# A minibinder for the Frischella perrara replicative DNA helicase

Target sequence: MSKSIHSTEVEQAIIGSILINNELIDNTVDLTDDDFYLTQHKIIFSAILNLVNNSKNADIITVLEALTDAQLKSCGGIAYIAELTKIPSTLNFQHYFSILRNYTKARKINTIINYSLKELSNLVFIDVNSSDQLDAKIETDLLNFITNFMKK

Starting binder sequence: SEEEVEKLREELNDLIDELIEQVKEIAEILGGEKREKIAEKIIKKLEKLKDFDPDEETLKILIPKYKELVKHVKKVIKKLKKRKKKR

Predicted complex (target, then binder):
Amino acid sequence: MSKSIHSTEVEQAIIGSILINNELIDNTVDLTDDDFYLTQHKIIFSAILNLVNNSKNADIITVLEALTDAQLKSCGGIAYIAELTKIPSTLNFQHYFSILRNYTKARKINTIINYSLKELSNLVFIDVNSSDQLDAKIETDLLNFITNFMKK
Amino acid sequence: SEEEVEKLREELNDLIDELIEQVKEIAEILGGEKREKIAEKIIKKLEKLKDFDPDEETLKILIPKYKELVKHVKKVIKKLKKRKKKR
């Protein structure tokens, strides 16, 4: 499975809407950078959230001022941030937020499964004695399954 | 439909419960304090998955993954039981 559990378009719409109307953050339930899959969106949103939490206006200029040169390069610069503000319809904001939150739920569930699978490997193999040669088949089968399952 | 989503949620929760019992069984077969602590961590995380309220698209992705996982862990348990009997 190579499909990512996210929608770039939904993430863009959310960030763009908030840049146009910062009060939309107040219509969310604890929106954080973890709700964004794409690193550039995590960077931009974190700057927006920090500005708003400090009672400052978050717009293209203030976000650019808040980012380091490295962060700005990572997020696509002023051109990318400006494009985000051209997209949104704030009438659909709550619908987009619902979709975004569902993707966050799916990613969190997948992370817990992958973590549990790694710990299951630790559970099985922590004391397996190599002198029991029948266990080599079990180890190989489980490690192969874990590797393939985690690749997606 | 809401009725179909609720059936999928029940199916996922049943798979999670089966996986929890499988983790307990592995820890019992293999023993050891360190393994009991690892198993407890896994079980706590799996129980938290029941608190999520995923949508239909998420359920359709997760249910096949959980079925595959439960099936594979069942094979691991059978091999572990066979190993224990040979001792």
């Amino acid at each position: 499975m190579s499909k990512s559990i996210h929608s770039t378009e939904v993430e863009q719409a959310i960030i763009g809407s908030i840049l146009i109307n910062n009060e939309l953050i107040d219509n969310t339930v604890d929106l954080t950078d973890d709700d964004f899959y794409l690193t550039q969106h995590k960077i931009i949103f974190s700057a927006i959230l920090n500005l708003v939490n400090n009672s400052k206006n978050a717009d293209i200029i203030t976000v650019l001022e808040a980012l380091t040169d490295a962060q700005l390069k990572s997020c696509g610069g002023i051109a990318y941030i400006a494009e985000l503000t051209k997209i949104p319809s704030t009438l659909n904001f709550q619908h987009y937020f619902s979709i975004l939150r569902n993707y966050t739920k799916a990613r969190k569930i997948n992370t817990i499964i992958n973590y549990s699978l790694k710990e299951l490997s630790n559970l099985v193999f922590i004391d397996v004695n190599s002198s029991d040669q029948l266990d080599a088949k079990i180890e190989t089968d489980l490690l192969n399954f874990i590797t393939n399952f985690m690749k997606k | 439909s809401e009725e179909e989503v609720e059936k999928l949620r029940e199916e996922l929760n049943d798979l999670i419960d089966e996986l929890i019992e499988q983790v307990k069984e592995i820890a019992e077969i293999l023993g050891g304090e360190k393994r009991e602590k690892i198993a407890e961590k896994i079980i706590k995380k799996l129980e938290k998955l029941k608190d999520f309220d995923p949508d239909e698209e998420t359920l359709k992705i997760l249910i096949p993954k959980y079925k595959e996982l439960v099936k594979h862990v069942k094979k691991v348990i059978k091999k572990l039981k066979k190993r224990k009997k040979k001792r």

All structures and binding effects here are computed rather than measured, and may be mistaken.

## The target's Leu123 patch and the binder's helix 3

Carrying p.Arg35Glu and p.Lys65Gly, the modelled complex in trial 1 appeared less stable than the baseline, which was the starting design. In binder helix 2, Arg35 had hydrogen-bonded to the backbone of target Leu123 and formed a salt bridge with Asp127. In helix 3, Lys65 had rested on target Phe149. The variant could not be placed reliably, so charge repulsion from glutamate and helix loosening by glycine remained only possible causes.

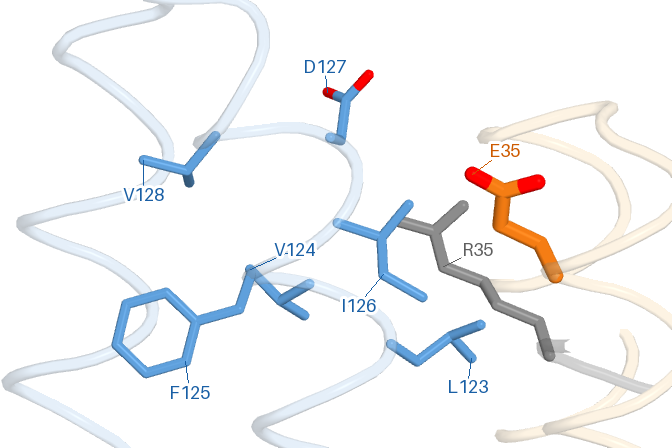
The p.Arg35Glu site, with the old side chain in gray, the new one in orange, and target residues including Leu123 and Asp127 in blue. Here and below, any dashes link polar atoms that lie close in one sampled model; the text counts only contacts that most of the models share.

In trial 2, the prediction was that p.Tyr66Phe, if tested, should come out far ahead of the baseline. Both rings lay against target Ile113, so removing the hydroxyl probably suited a nonpolar spot. Binder Ile42 also gained contact with target Leu123, and binder Leu69 with target Phe149. The change was kept.

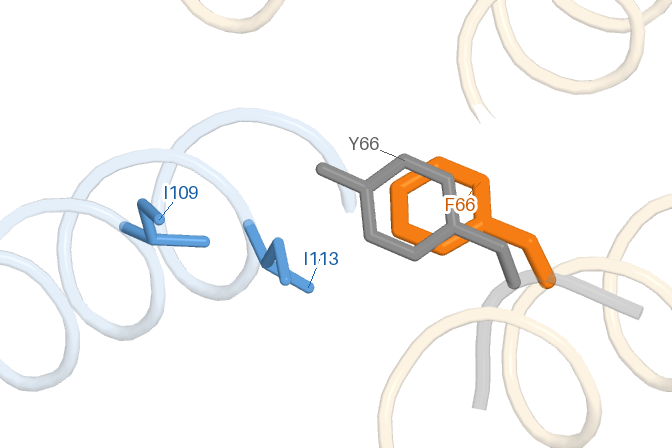
The p.Tyr66Phe change beside target Ile109 and Ile113.

The takeaway for p.Arg83Trp in trial 3 was that predicted binding held steady. Near the end of helix 3, tryptophan kept arginine's contact with target Leu134 but gave up its salt bridge to Asp135. New contacts elsewhere, including a salt bridge from binder Lys34 to target Asp127, may have compensated. The baseline retained Arg83.

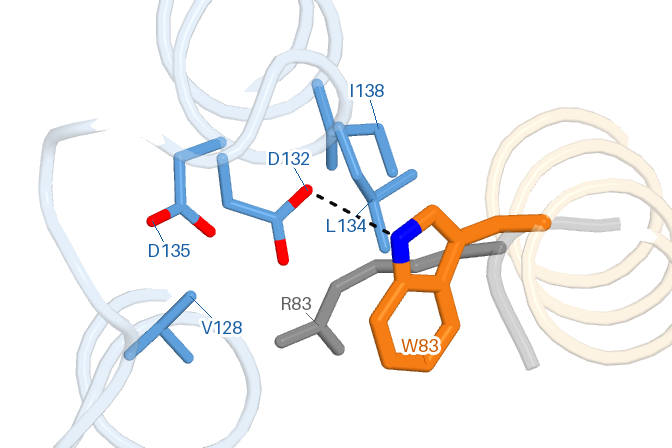
The p.Arg83Trp change with target Leu134, Asp135 and Ile138.

With p.Lys65Tyr and p.Phe66Tyr, the modelled complex in trial 4 appeared far less stable than the baseline. Binder Lys65 had touched target Phe149 and bonded to the Lys152 backbone, while binder Phe66 had covered target Ile113. No trustworthy arrangement emerged for the variant. Restoring the hydroxyl at position 66 probably contributed, given trial 2.

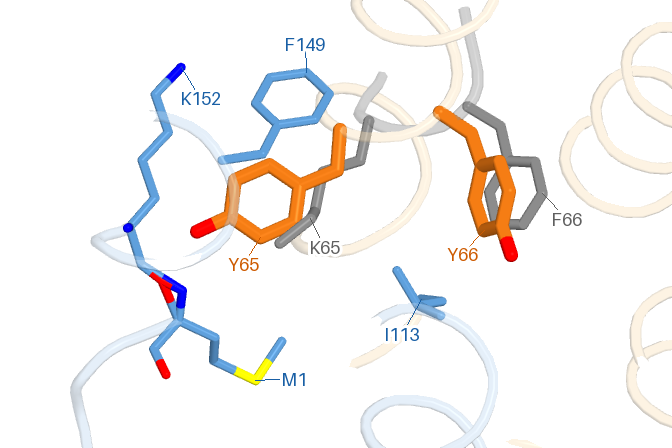
The p.Lys65Tyr and p.Phe66Tyr changes with target Ile113, Phe149 and Lys152.

## The binder's helices, connecting loop and tail

If tested, trial 5's p.Ile38Met and p.Arg87Phe were expected to fall behind the baseline. In helix 2, methionine kept isoleucine's contacts with target Asn122 and Leu123 but lost Glu119, and binder Ile26 slipped off target Leu123. Neither residue at the binder's last position held a lasting contact. Poorer packing around position 38 was plausible, though not isolated.

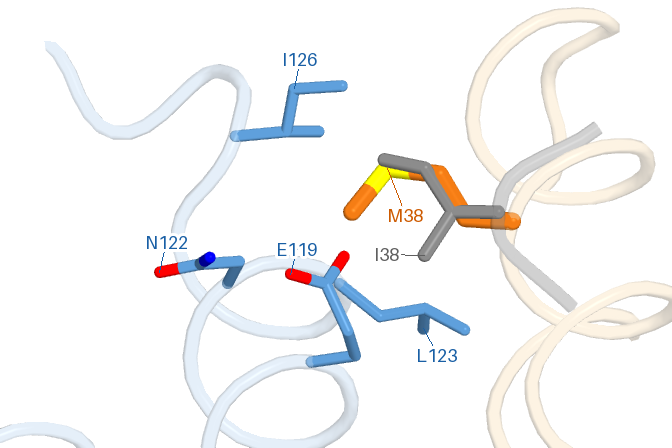
The p.Ile38Met change with target Glu119, Asn122 and Leu123.

For p.Asp53Trp with p.Arg83Tyr in trial 6, the takeaway was that predicted binding deteriorated. In the binder's loop, the Asp53 backbone had hydrogen-bonded to target Lys105, which tryptophan only grazed. Binder Tyr83 lay against target Gln133 and Leu134, without the salt bridge to Asp135. Either lost polar interaction could have mattered.

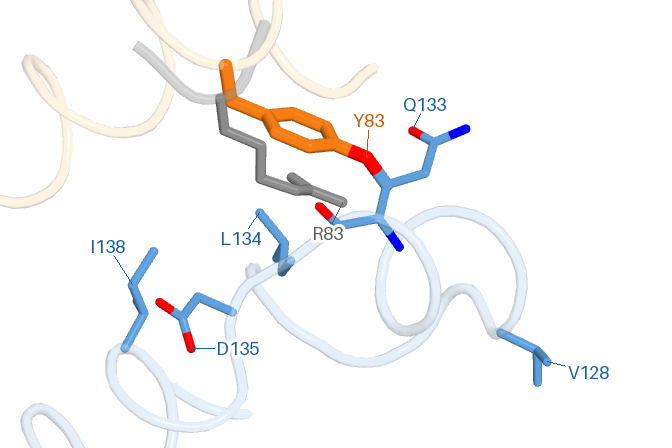
The p.Arg83Tyr change with target Gln133, Leu134 and Asp135.

Carrying p.Glu68Leu and p.Leu69Arg, the computed complex in trial 7 looked far less stable than the baseline. Binder Glu68 had formed a salt bridge with target Lys152, and binder Leu69 had nestled among target Leu117, Phe145 and Phe149. The variant's placement was uncertain, but removing a charge pair while pushing a charge into a hydrophobic patch was a likely explanation.

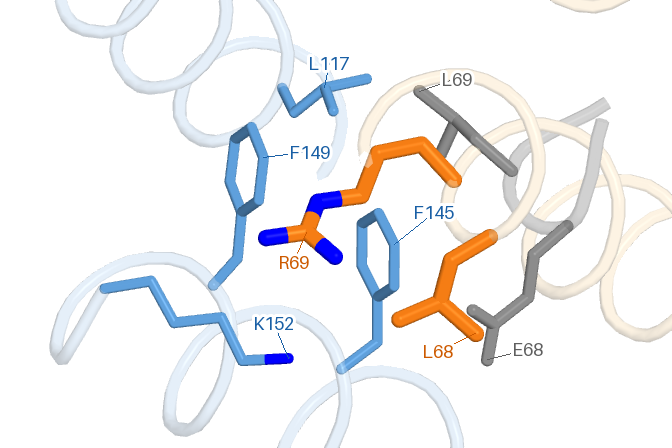
The p.Glu68Leu and p.Leu69Arg changes with target Leu117, Phe145, Phe149 and Lys152.

In a test, trial 8's p.Leu30Ala and p.Arg83Tyr would be expected to finish far behind the baseline. In helix 1, alanine no longer reached target Val124 as leucine had. Binder Tyr83 bonded to the backbone of target Leu134 but again lacked the salt bridge. The steeper fall than in trial 6 suggested that binder Leu30 mattered, although it was not changed alone.

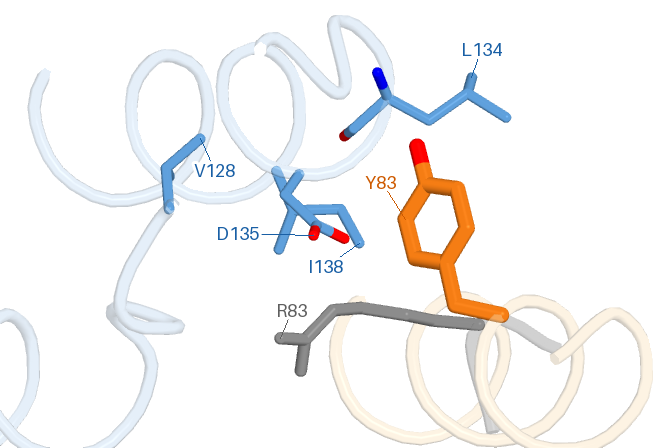
The p.Arg83Tyr change with target Leu134, Asp135 and Ile138.

The takeaway for p.Asp55Arg with p.Lys65Tyr in trial 9 was that predicted binding stayed about the same. In the loop, arginine lost aspartate's hydrogen bond to target Asn102. Binder Tyr65 kept contact with target Phe149 and leaned on Lys152 instead of bonding to its backbone. The effects may have been small or may have cancelled, and neither change was kept.

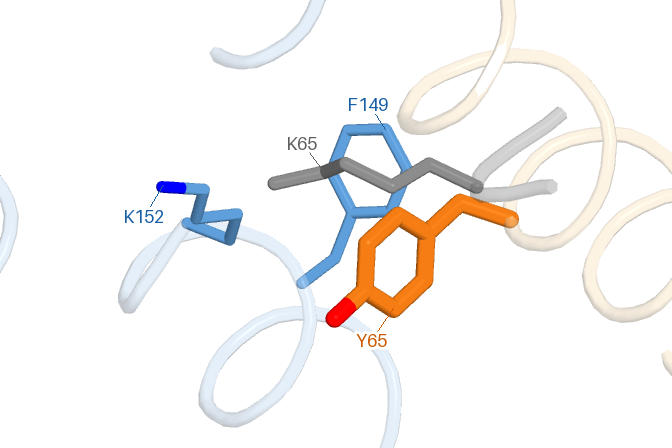
The p.Lys65Tyr change beside target Phe149 and Lys152.

With p.Leu49Tyr and p.Glu68Asp, the modelled complex in trial 10 appeared far less stable than the baseline. Binder Leu49, in helix 2, had fitted against target Ile109 and Ile112, and binder Glu68 had reached target Phe145 and Lys152. Tyrosine may have been too bulky or aspartate too short, but there was no dependable structure to tell which.

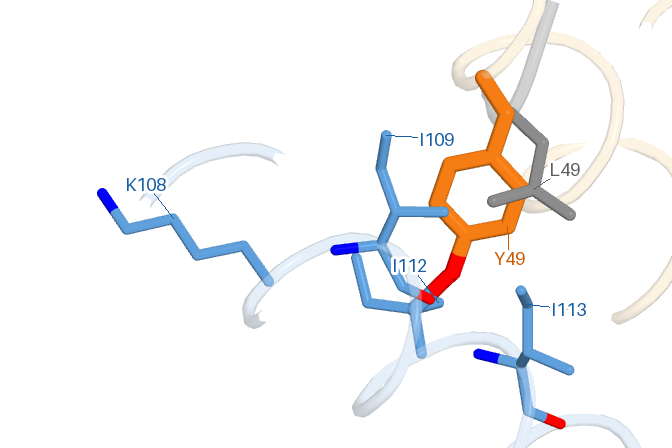
The p.Leu49Tyr change with target Lys108, Ile109, Ile112 and Ile113.

If tested, p.Lys45Tyr from trial 11 was expected to come out level with the baseline. This helix 2 position kept its contact with target Tyr115 and added Ser116, while binder Lys41 gained a salt bridge to target Glu119. The extra contacts brought no evident benefit, and Lys45 stayed.

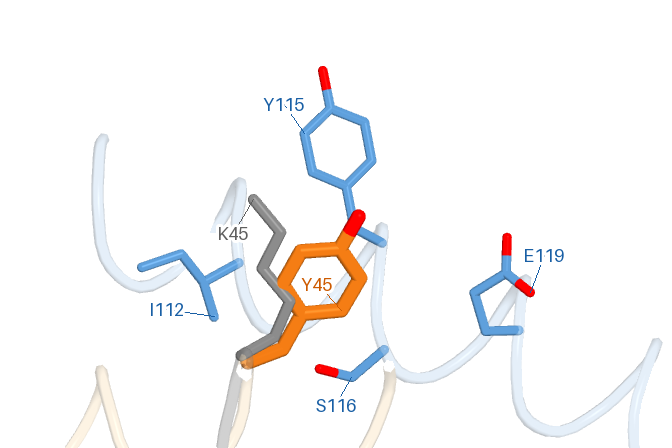
The p.Lys45Tyr change with target Tyr115, Ser116 and Glu119.

## Along the target helix from Asn102 to Ile126

For p.Thr58Asn with p.Leu69Ala in trial 12, the takeaway was that predicted binding improved. Early in helix 3, threonine had only brushed target Ala106, whereas asparagine lay against Tyr103 and Ala106 and hydrogen-bonded to the Asn102 backbone. Binder Ala69 still touched target Leu117 and Phe149 but lost Phe145. Binder Ile26 moved from target Leu123 to Leu120, suggesting that the helices had resettled. Both changes entered the baseline, their separate contributions unknown.

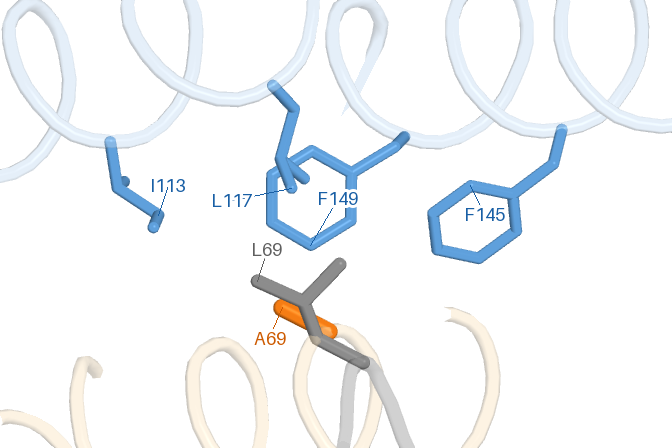
The p.Leu69Ala change with target Leu117, Phe145 and Phe149.

Carrying p.Arg35Leu, the modelled complex in trial 13 appeared far less stable than the new baseline. Leucine preserved the packing against target Leu123 and Ile126 but could not replace arginine's hydrogen bonds to the backbone of Leu123 and Val124. Backbone carbonyls near a helix end often lack partners, which probably made a donor valuable here.

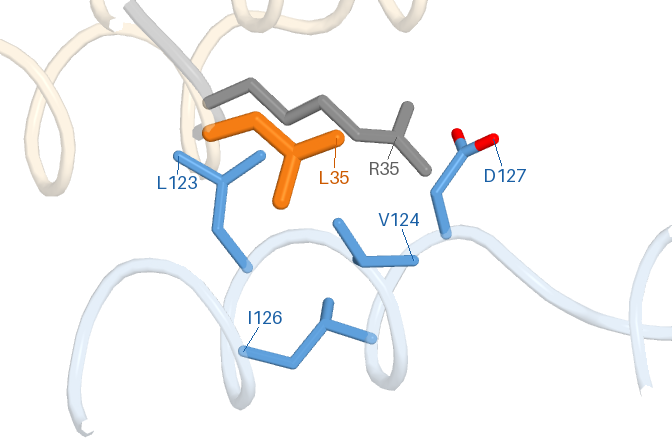
The p.Arg35Leu change with target Leu123, Val124, Ile126 and Asp127.

Put to a test, trial 14's p.Lys65Tyr and p.Arg83Trp would be expected to trail the baseline by far. In this baseline, binder Lys65 hydrogen-bonded to target Asn110 and Asn114 and to the backbone of Phe149 and Lys152. Tyrosine retained only the Lys152 bond, and binder Trp83 lost the salt bridge to target Asp135. Both changes had appeared in neutral trials earlier, so lysine's richer network may have made it harder to replace.

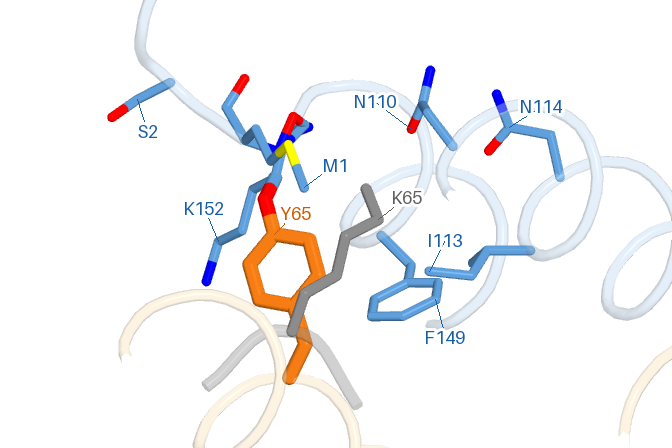
The p.Lys65Tyr change with target Asn110, Asn114, Phe149 and Lys152.

The takeaway for p.Lys45Ile in trial 15 was that predicted binding deteriorated sharply. Isoleucine touched target Ile112 instead of Tyr115, and binder Ile42, Phe52 and Leu62 lost contact with target Ser116, Lys105 and Ala106, respectively. Lysine and tyrosine had both reached target Tyr115, so length seemed more important here than charge.

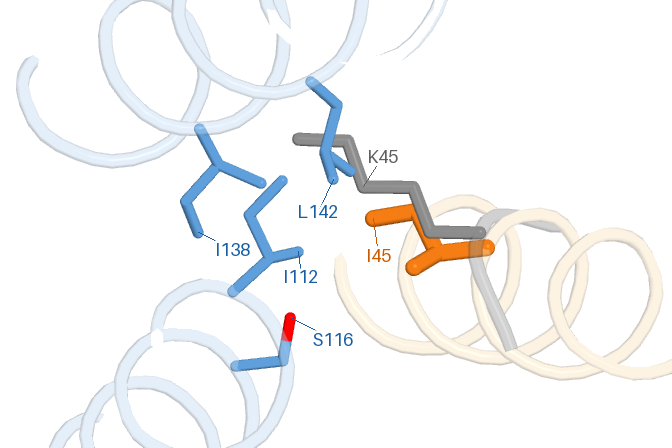
The p.Lys45Ile change with target Ile112 and Ser116, the old binder overlaid on the new pose.

With p.Phe52Tyr and p.Pro54Val, the computed complex in trial 16 appeared more stable than the baseline. In the loop, Tyr52 kept phenylalanine's contacts with target Lys105, Lys108 and Ile109 but lost Ile112. Binder Val54 added target Lys105 to proline's contact with Ile109, and the backbone of binder Asp53 gained a hydrogen bond to that lysine. The loop may have fitted more closely, though neither change could be credited alone. Both were carried forward.

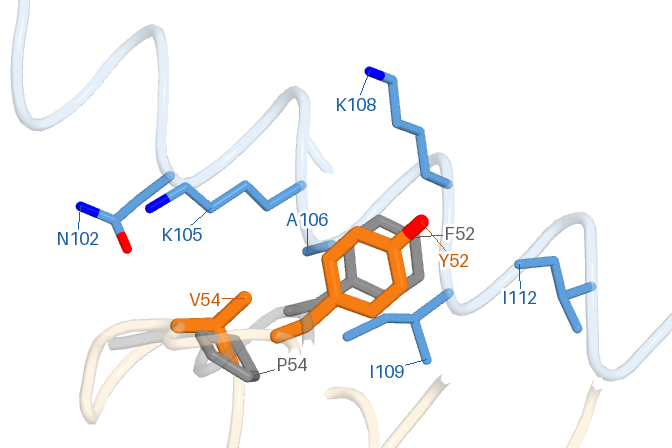
The p.Phe52Tyr and p.Pro54Val changes with target Lys105, Lys108, Ile109 and Ile112.

## Around the target's Leu120 and Phe149

If tested, p.Ile42Arg and p.Leu49Trp from trial 17 were expected to land far behind the baseline. Binder Ile42 had lain against target Glu119 and Leu120, and binder Leu49 against target Ile109 and Ile112. The variant found no convincing placement. Added charge or bulk may have disrupted this largely nonpolar face of helix 2.

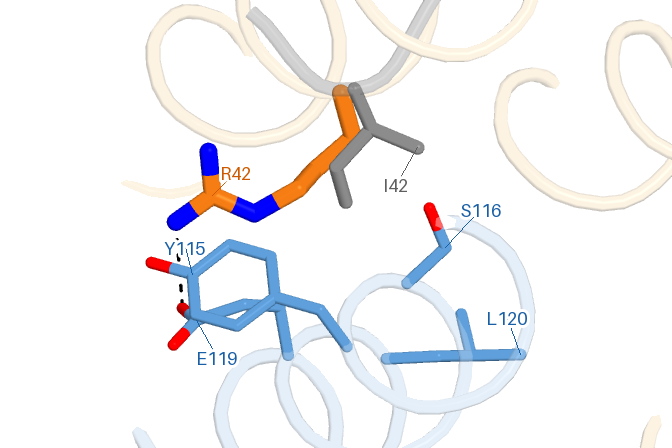
The p.Ile42Arg change with target Tyr115, Ser116, Glu119 and Leu120.

For p.Val23Arg with p.Leu62Thr in trial 18, the takeaway was that predicted binding deteriorated greatly. In helix 1, arginine kept valine's contact with target Leu120 and added hydrogen bonding to Ser116, but binder Ile26 and Ile42 both lost target Leu120. In helix 3, threonine kept target Ile109 and lost Ala106. The new polar bonding apparently did not repay the disturbed hydrophobic packing.

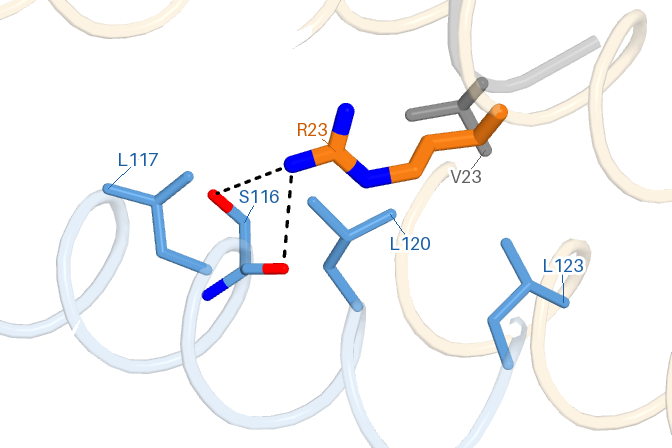
The p.Val23Arg change with target Ser116, Leu120 and Leu123.

Carrying p.Lys65Tyr and p.Arg83Tyr, the modelled complex in trial 19 appeared less stable than the baseline. Binder Tyr65 still bonded to target Asn114 and touched Ile113 and Phe149, but lost lysine's other hydrogen bonds. Binder Tyr83 stayed against target Leu134 and Ile138 without pairing with Asp135. Ring packing seemed an incomplete substitute for the polar contacts.

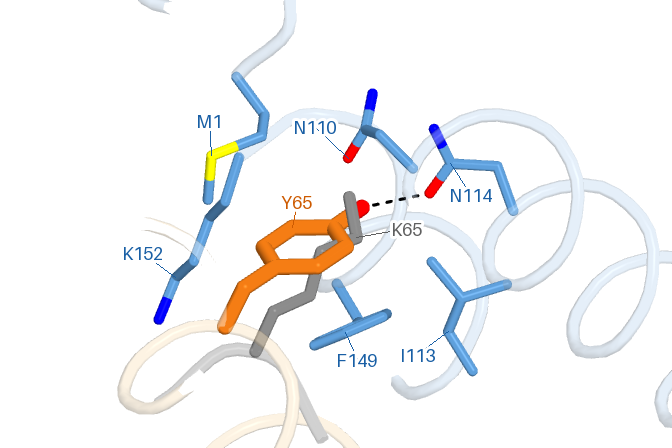
The p.Lys65Tyr change with target Asn110, Ile113, Asn114 and Phe149.

## The whole interface

The best design came from trial 16 and carried p.Phe52Tyr, p.Pro54Val, p.Thr58Asn, p.Tyr66Phe and p.Leu69Ala. It was predicted to bind far better than the starting design, with a confidently modelled interface.

Final binder sequence: SEEEVEKLREELNDLIDELIEQVKEIAEILGGEKREKIAEKIIKKLEKLKDYDVDEENLKILIPKFKEAVKHVKKVIKKLKKRKKKR

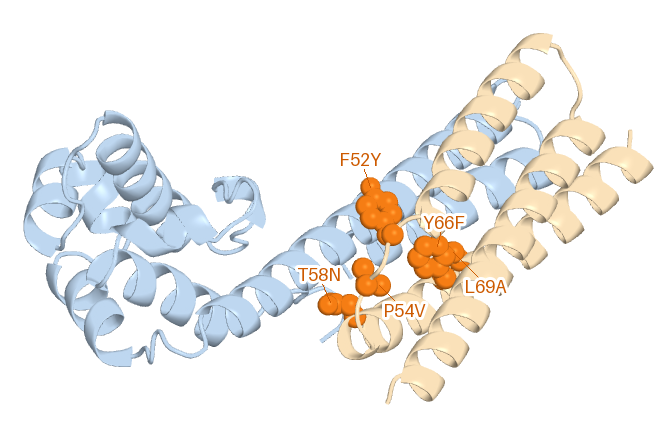
The final complex, with the target in pale blue, the binder in pale orange, and side chains that differ from the start as orange spheres.

The predictions favored a nonpolar binder face against the target's Ile109, Ile112, Ile113, Leu117, Leu120, Leu123 and Val124. The clearest case was phenylalanine over tyrosine at binder position 66, supported by aliphatic side chains at 23, 26, 30, 38, 42, 49 and 62. Binder Asn58 with Ala69, and Tyr52 with Val54, were favored as pairs.

Around that face, the predictions favored long polar side chains on the binder: Arg35 for the backbone near target Leu123, and Lys65 for target Asn110 and Asn114. Binder position 45 did best with lysine or tyrosine. Binder Glu68 and Arg83 supplied salt bridges to target Lys152 and Asp135, although tryptophan alone was tolerated at 83.

The predictions argued against leucine at binder position 35 and isoleucine at 45. With less certainty, because the changes came in pairs, they also argued against arginine at 23, 42 or 69, large rings at 49, and a shortened side chain at 30.